# A nanobody against a cellulose binding domain, substitution by substitution

The starting design is a 117-residue nanobody directed at a cellulose binding domain-containing protein from Streptosporangiaceae. Every structure and binding effect here is computed rather than measured, and may be mistaken.

Target sequence: APSTQYQFYVIARDAAGNSSPPSGAVTFTTTSGGTGGGCSAAYKVTNSWQGNFQGEVTVQNTGTKATAGWTVKWTFPNGQKITTMWNGTYTQSGGDVTVKNAGYNGTLQPGASALLGFQATWTGTNGLPTGVTCTAS

Starting nanobody: QVQLQESGGGLVQAGGSLRLSCKASGITVSSSNVTWYRQAPGKERELVALIKYEGYIYTVDSVKGRFTISRDNVQNTVYLEMNNLKPEDTAVYYCNALDIRRGKFYWGQGTQVTVSS

In silico complex, binder last:
Amino acid sequence: APSTQYQFYVIARDAAGNSSPPSGAVTFTTTSGGTGGGCSAAYKVTNSWQGNFQGEVTVQNTGTKATAGWTVKWTFPNGQKITTMWNGTYTQSGGDVTVKNAGYNGTLQPGASALLGFQATWTGTNGLPTGVTCTAS
Amino acid sequence: QVQLQESGGGLVQAGGSLRLSCKASGITVSSSNVTWYRQAPGKERELVALIKYEGYIYTVDSVKGRFTISRDNVQNTVYLEMNNLKPEDTAVYYCNALDIRRGKFYWGQGTQVTVSS
Repeated sequence: APSTQYQFYVIARDAAGNSSPPSGAVTFTTTSGGTGGGCSAAYKVTNSWQGNFQGEVTVQNTGTKATAGWTVKWTFPNGQKITTMWNGTYTQSGGDVTVKNAGYNGTLQPGASALLGFQATWTGTNGLPTGVTCTAS
Repeated sequence: QVQLQESGGGLVQAGGSLRLSCKASGITVSSSNVTWYRQAPGKERELVALIKYEGYIYTVDSVKGRFTISRDNVQNTVYLEMNNLKPEDTAVYYCNALDIRRGKFYWGQGTQVTVSS
């Protein structure tokens, strides 16, 4: 299926019962190949604590030609706001996030991947985004 | 005010060694998760090694056995000891700290490492 979503959470606690940040949560969304090729994007929380978290998105060229660039989009469900990103350039309006490749990682050979990282705020709940999509150009 | 200051970079011949320092002020490294990243020209920024506040250490396979992360709570500093350096280790090295008590990330400005053959 073009859109397959998997979730995985890890939460660790010390011996006194204090929470440490989760080691990760994983949401995978495979985008159907578009004209000229396709890509997939996998969203993962790599570190999370009260009020801030770090995420990563892996972009893979699933097509048969090198990409000229890629764009990833998702919607945050709980008012999360990106504060820092690397390996990608983002814009955010409300919960809607758009990320374009950096100047150095837009060309992906078939099967190759790019990995962007970000840090963001959250309050209350840090829910996984829905509709993580990838478009290759 | 919280600051992370990297130092210890420079020019070194292949096979040589450097020790990078990430000195913290305004937060305590003993209650922080500290991660070293690097970014070479035209390449993605990538994780190199991390040390969590409870003592867990992780080092990526490409530098395992050559790089060692450590923490000095008296000096409030995290180190990256880099041995047997190769030209592909050339990059700007950044430290990132998650202060567990505040729940906030902080980044340093980076230090340049250049390995010549």

Residues are numbered sequentially along each chain, with no antibody numbering scheme.

The nanobody sits against the target's strands and neighboring loops, using both its framework and CDR3. In the framework, Y37, R45 and W107 rest against target W86, while Y37, Q39 and W107 hydrogen-bond to target Q54, Y104 and Q119, respectively. Binder E44 lies among target N87, Y104, N105 and A114. In CDR3, L98 leans on target W49, the G103 backbone hydrogen-bonds to target N52, and F105 lies against target N52, F53 and Q119.

Each variant is built on the running best, initially this design, and compared with it.

## 1. F105Y

With F105Y in place, predicted binding is far weaker than for the running best. Tyrosine only adds a hydroxyl to the ring that lay against target N52, F53 and Q119, yet the model finds no reliable placement for the nanobody. The site may lack room or a partner for that polar tip.

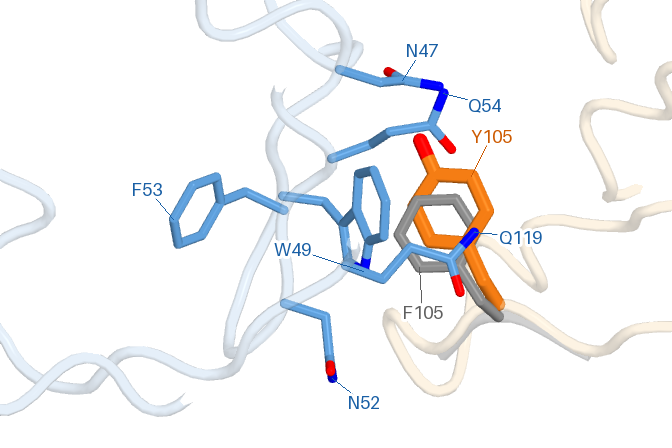
F105Y overlaid on the earlier pose near target N52, F53 and Q119, with the old side chain gray, the new one orange and target residues blue. Each close-up shows one of several predicted models, with close polar atoms joined by dashes; the text goes by what most predictions agree on, which may be fewer bonds.

## 2. F105K

The F105K variant's predicted affinity falls sharply. A flexible, charged chain replaces the flat ring, and again no dependable pose emerges. Lysine is costly to strip of water, and the ring's target neighbors offer no negative charge in compensation. Phenylalanine stays.

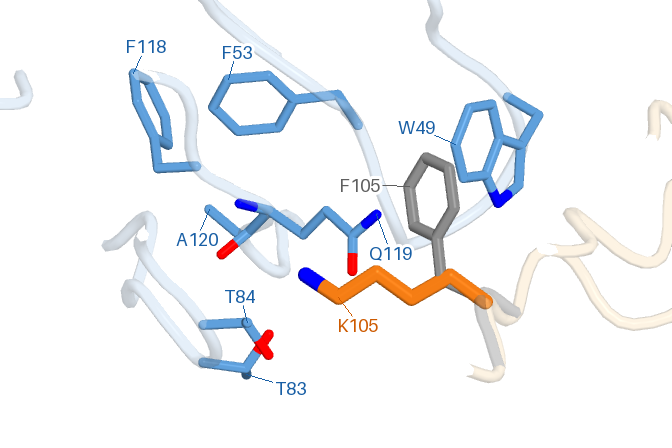
F105K overlaid on the earlier pose, near target W49, F53 and Q119.

## 3. L98I and G103S

For L98I with G103S, the computed binding verdict is unfavorable. Binder I98 still touches target W49, and binder S103 keeps the backbone hydrogen bond to target N52 while adding a bond to the target Q50 backbone. The pose moves, but these contacts do not explain the decline, and neither substitution can be singled out. Both are dropped.

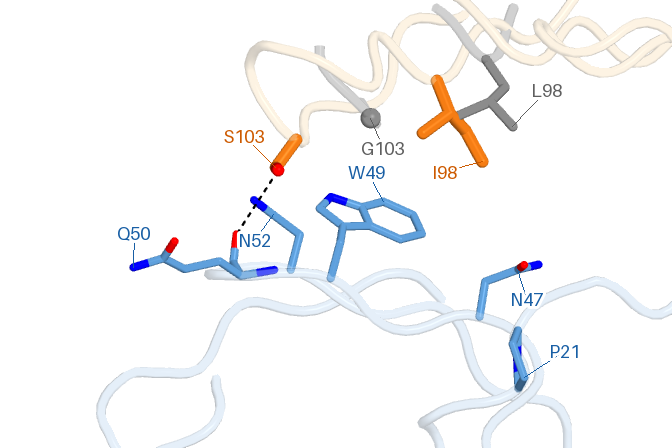
L98I and G103S beside target W49, Q50 and N52.

## 4. I100R

I100R improves predicted affinity over the running best. The CDR3 isoleucine had no consistent contact with the target, whereas arginine lies against target W49 and hydrogen-bonds to it through the backbone. Arginine's long chain and flat, charged tip generally suit a tryptophan face, which may help anchor the loop. I100R is carried forward.

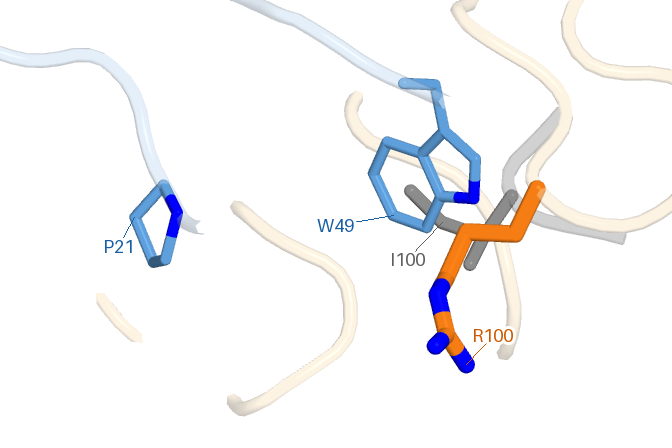
I100R with target P21 and W49.

## 5. F105I

Predicted affinity after F105I is greatly reduced. In the running best, binder F105 spans target N52, F53, Q54 and Q119; isoleucine reaches only Q119. The nanobody shifts, and although its N33 now meets target W49, its W107 loses the hydrogen bond to target Q119. Hydrophobicity alone seems unable to replace a broad ring.

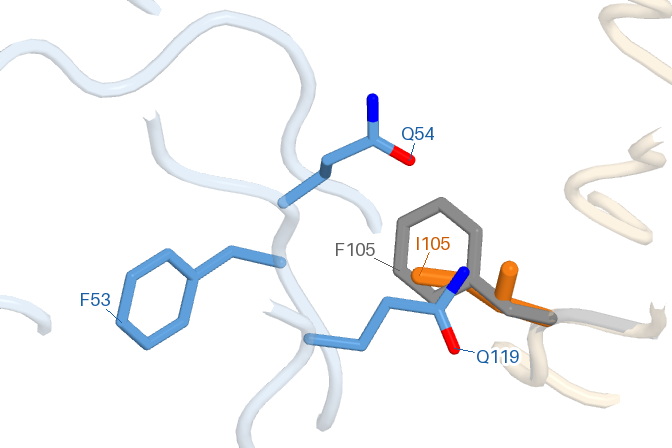
F105I near target F53, Q54 and Q119, with the old binder overlaid on the new pose.

## 6. K104R and F105V

Per the model, K104R with F105V probably impairs recognition severely. Binder residue 104 only grazes target N52, whether lysine or arginine. Valine at 105 retains just target Q119 among the ring's neighbors, and binder W107 again loses its hydrogen bond there. The missing ring is the likelier cause, though this pair cannot separate the effects.

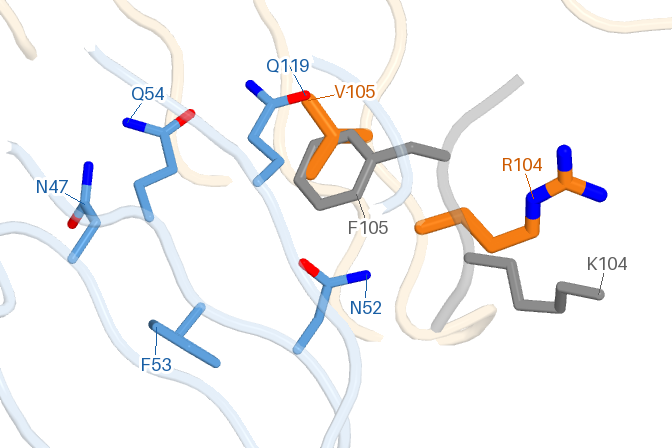
K104R and F105V near target N52, F53, Q54 and Q119.

## 7. G103Q

With G103Q in place, predicted binding is about the same as for the running best. Glutamine preserves the backbone hydrogen bond to target N52 and adds contact with target Q50. However, the pose adjusts and binder R100 loses its backbone bond to target W49, so gain and loss may cancel. The running best keeps glycine.

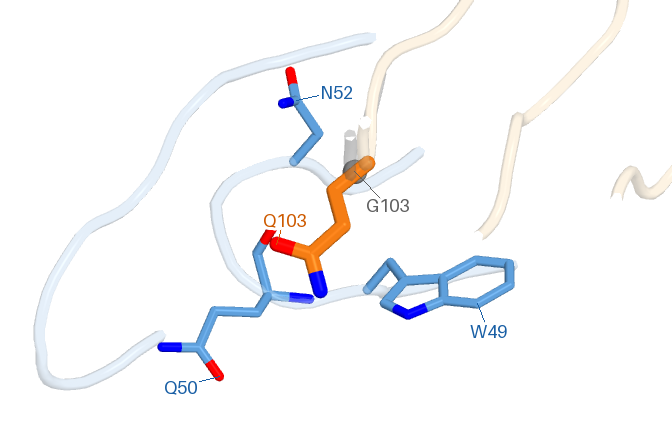
G103Q beside target W49, Q50 and N52.

## 8. Y53L

The Y53L variant's predicted affinity is maintained. This CDR2 position makes no lasting contact with the target as either tyrosine or leucine, so exchanging the ring for a smaller aliphatic group apparently leaves the interface undisturbed. The substitution is not kept.

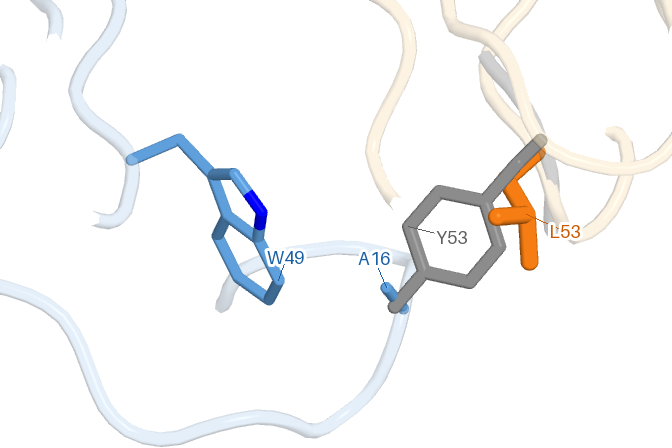
Y53L with target A16 and W49.

## 9. F105Q

For F105Q, the computed verdict is strongly unfavorable. The ring's contacts with target N52, F53, Q54 and Q119 give way to a complex that cannot be placed reliably. Glutamine might seem a natural partner for the target's amides, but it probably lacks the rigid surface needed to cover them together.

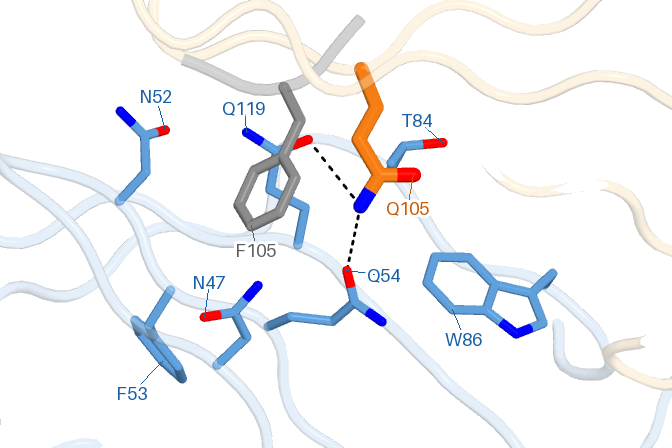
F105Q near target N52, F53, Q54 and Q119.

## 10. N33A

N33A diminishes predicted affinity relative to the running best. There, this CDR1 asparagine hydrogen-bonds to target N47. Alanine's methyl group cannot make that bond; the position loses regular contact and the pose shifts. The amide pairing plausibly helps keep the nanobody aligned.

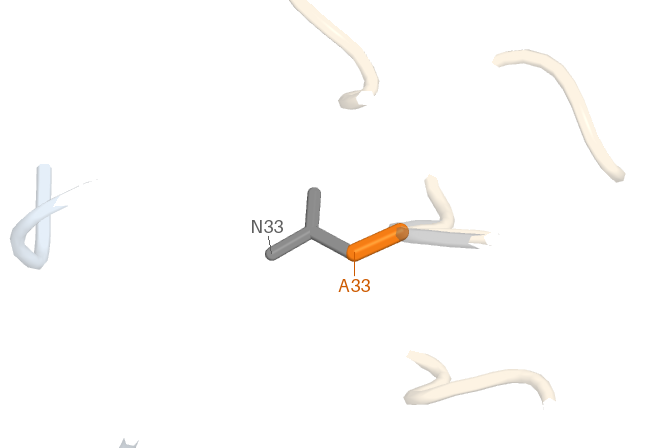
N33A with the old binder overlaid on the new pose and no target residue close enough to be drawn.

## 11. N33Q

Predicted affinity after N33Q is much reduced. Glutamine offers the same amide that bonded to target N47, one carbon farther out, but no trustworthy pose results. Taken with alanine, this suggests that both length and polarity matter here. Asparagine stays.

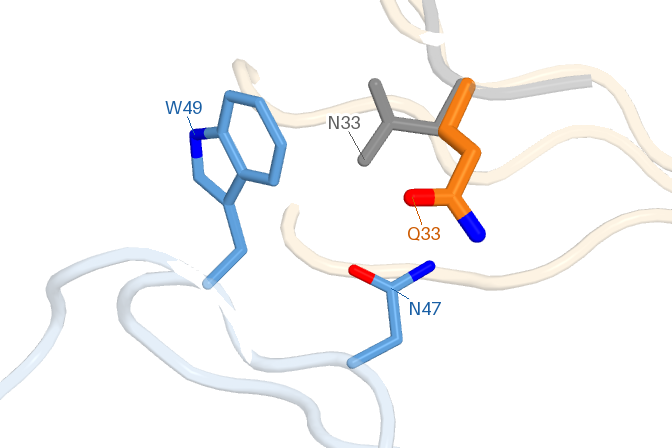
N33Q overlaid on the earlier pose, near target N47 and W49.

## 12. F105V

Per the model, F105V probably weakens recognition greatly. Valine touches target Q119 but gives up N52, F53 and Q54, and the nanobody settles differently. This substitution alone is therefore enough to produce a large loss like that in variant 6, without K104R.

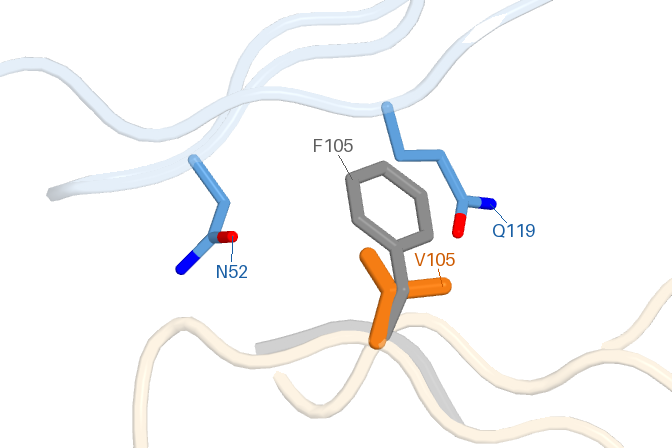
F105V near target N52 and Q119, with the old binder overlaid on the new pose.

## 13. L98Y and F105P

With L98Y and F105P in place, predicted binding is far weaker than for the running best. No credible pose remains in which to trace the former contacts with target W49 or the patch around target F53. Proline removes the ring and restricts the backbone, which could suffice, so this says little about tyrosine at 98.

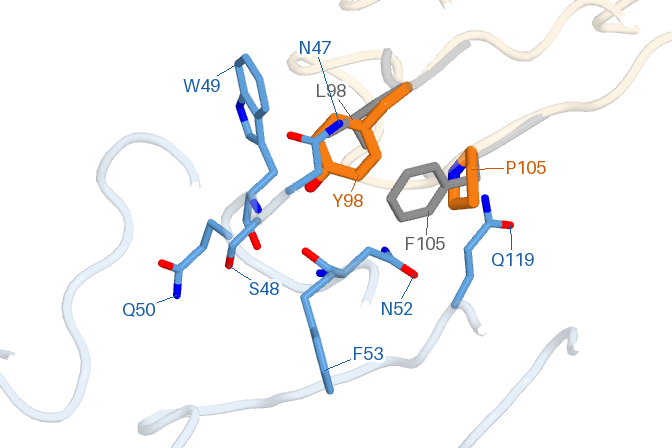
L98Y and F105P overlaid on the earlier pose, near target W49, N52, F53 and Q119.

## 14. Y53W and N96Q

The Y53W and N96Q variant's predicted affinity increases. Binder W53 reaches target W49, which neither tyrosine nor leucine did steadily, plausibly because its double ring is larger. At the base of CDR3, binder N96 hydrogen-bonded to target Q119, whereas the longer Q96 bonds to target Q54. Either change or both could account for the gain, and both are carried forward.

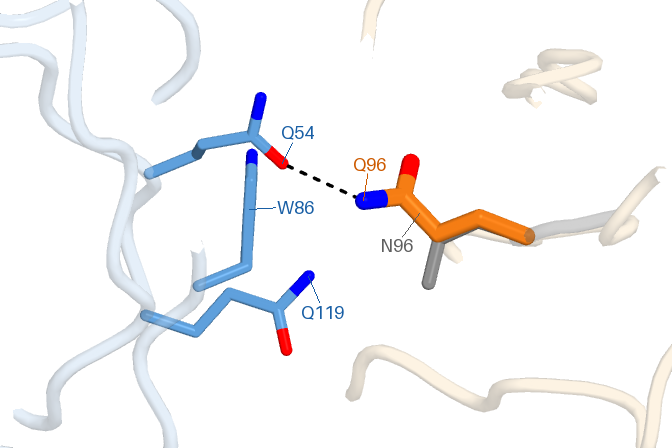
N96Q near target Q54, W86 and Q119, with the old binder overlaid on the new pose.

## 15. L98N and D99M

For L98N with D99M, the computed verdict is strongly unfavorable. Binder N98 still meets target W49, and residue 99 only brushes it, as before. But the pose shifts: binder W53 and R100 no longer rest on target W49, binder F105 now does, and binder G103 loses its bond to target N52. Replacing a nonpolar leucine or a charged aspartate may reshape CDR3; which matters more is unresolved.

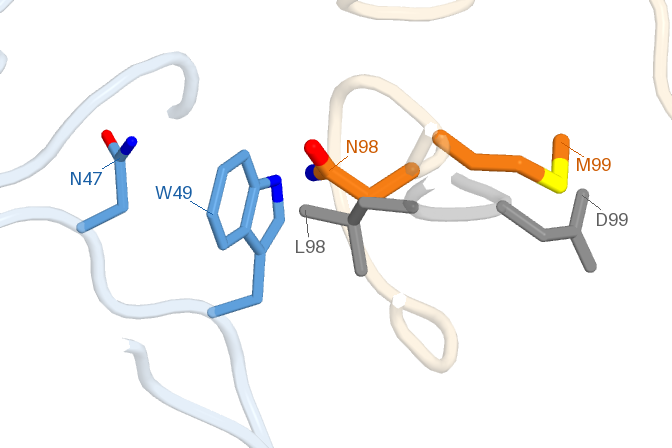
L98N and D99M near target N47 and W49.

## 16. F105Q

F105Q, now on the running best that includes W53 and Q96, sharply diminishes predicted affinity. Binder F105 here covers target N47, N52, F53, Q54 and Q119. Glutamine keeps contact with target Q119 and hydrogen-bonds to the target F53 backbone, but that bond appears a poor exchange for the ring's broad coverage.

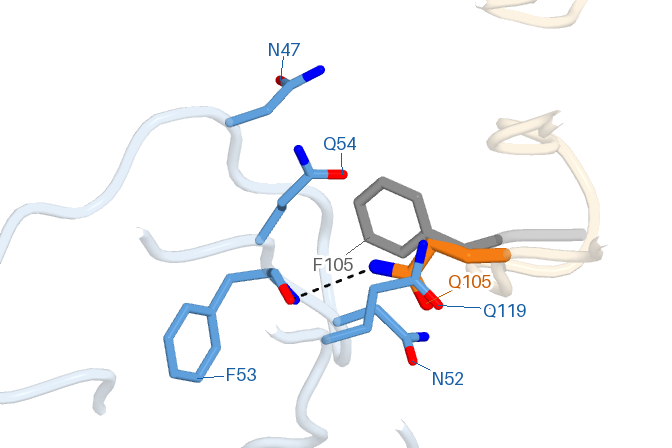
F105Q among target N47, N52, F53, Q54 and Q119.

## The best design

Variant 14 is the best overall. It carries I100R, Y53W and N96Q, has a confidently modelled interface, and is predicted to bind far better than the starting design.

Final nanobody: QVQLQESGGGLVQAGGSLRLSCKASGITVSSSNVTWYRQAPGKERELVALIKWEGYIYTVDSVKGRFTISRDNVQNTVYLEMNNLKPEDTAVYYCQALDRRRGKFYWGQGTQVTVSS

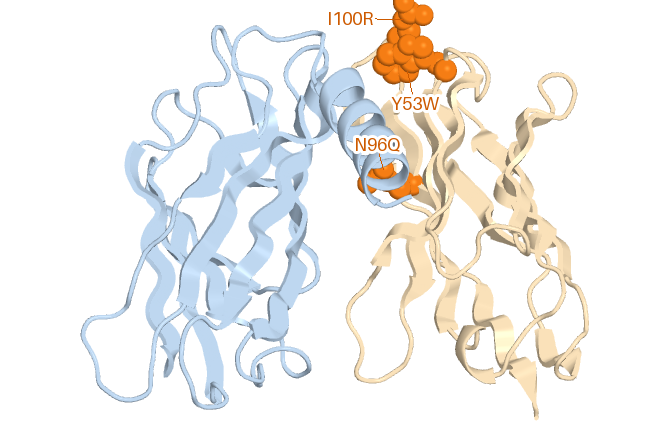
The final complex, with the target pale blue, the binder pale orange and side chains that differ from the start as orange spheres.

## What this target wants from a binder

The predictions most clearly favor phenylalanine at binder position 105, spread across target N47, N52, F53, Q54 and Q119. Aliphatic, polar and charged replacements all fare badly, as does tyrosine.

They also favor surrounding target W49 with substantial side chains: leucine at binder 98, arginine at 100 and tryptophan at 53. Glutamine at binder 96 supplies a bond to target Q54, though its benefit is not separated from that of W53. Binder 33 does best as asparagine, able to pair with target N47. Binder 103 bonds to target N52 through its backbone and tolerates glutamine as well as glycine.

Framework residues Y37, Q39, E44, R45 and W107 hold the region around target W86 and Y104 in both the starting and final designs, but were never varied, so their preferences are unknown.

The predictions argue against shortening or lengthening binder N33, altering F105, or accepting a new hydrogen bond at the price of broad contact or a displaced CDR3.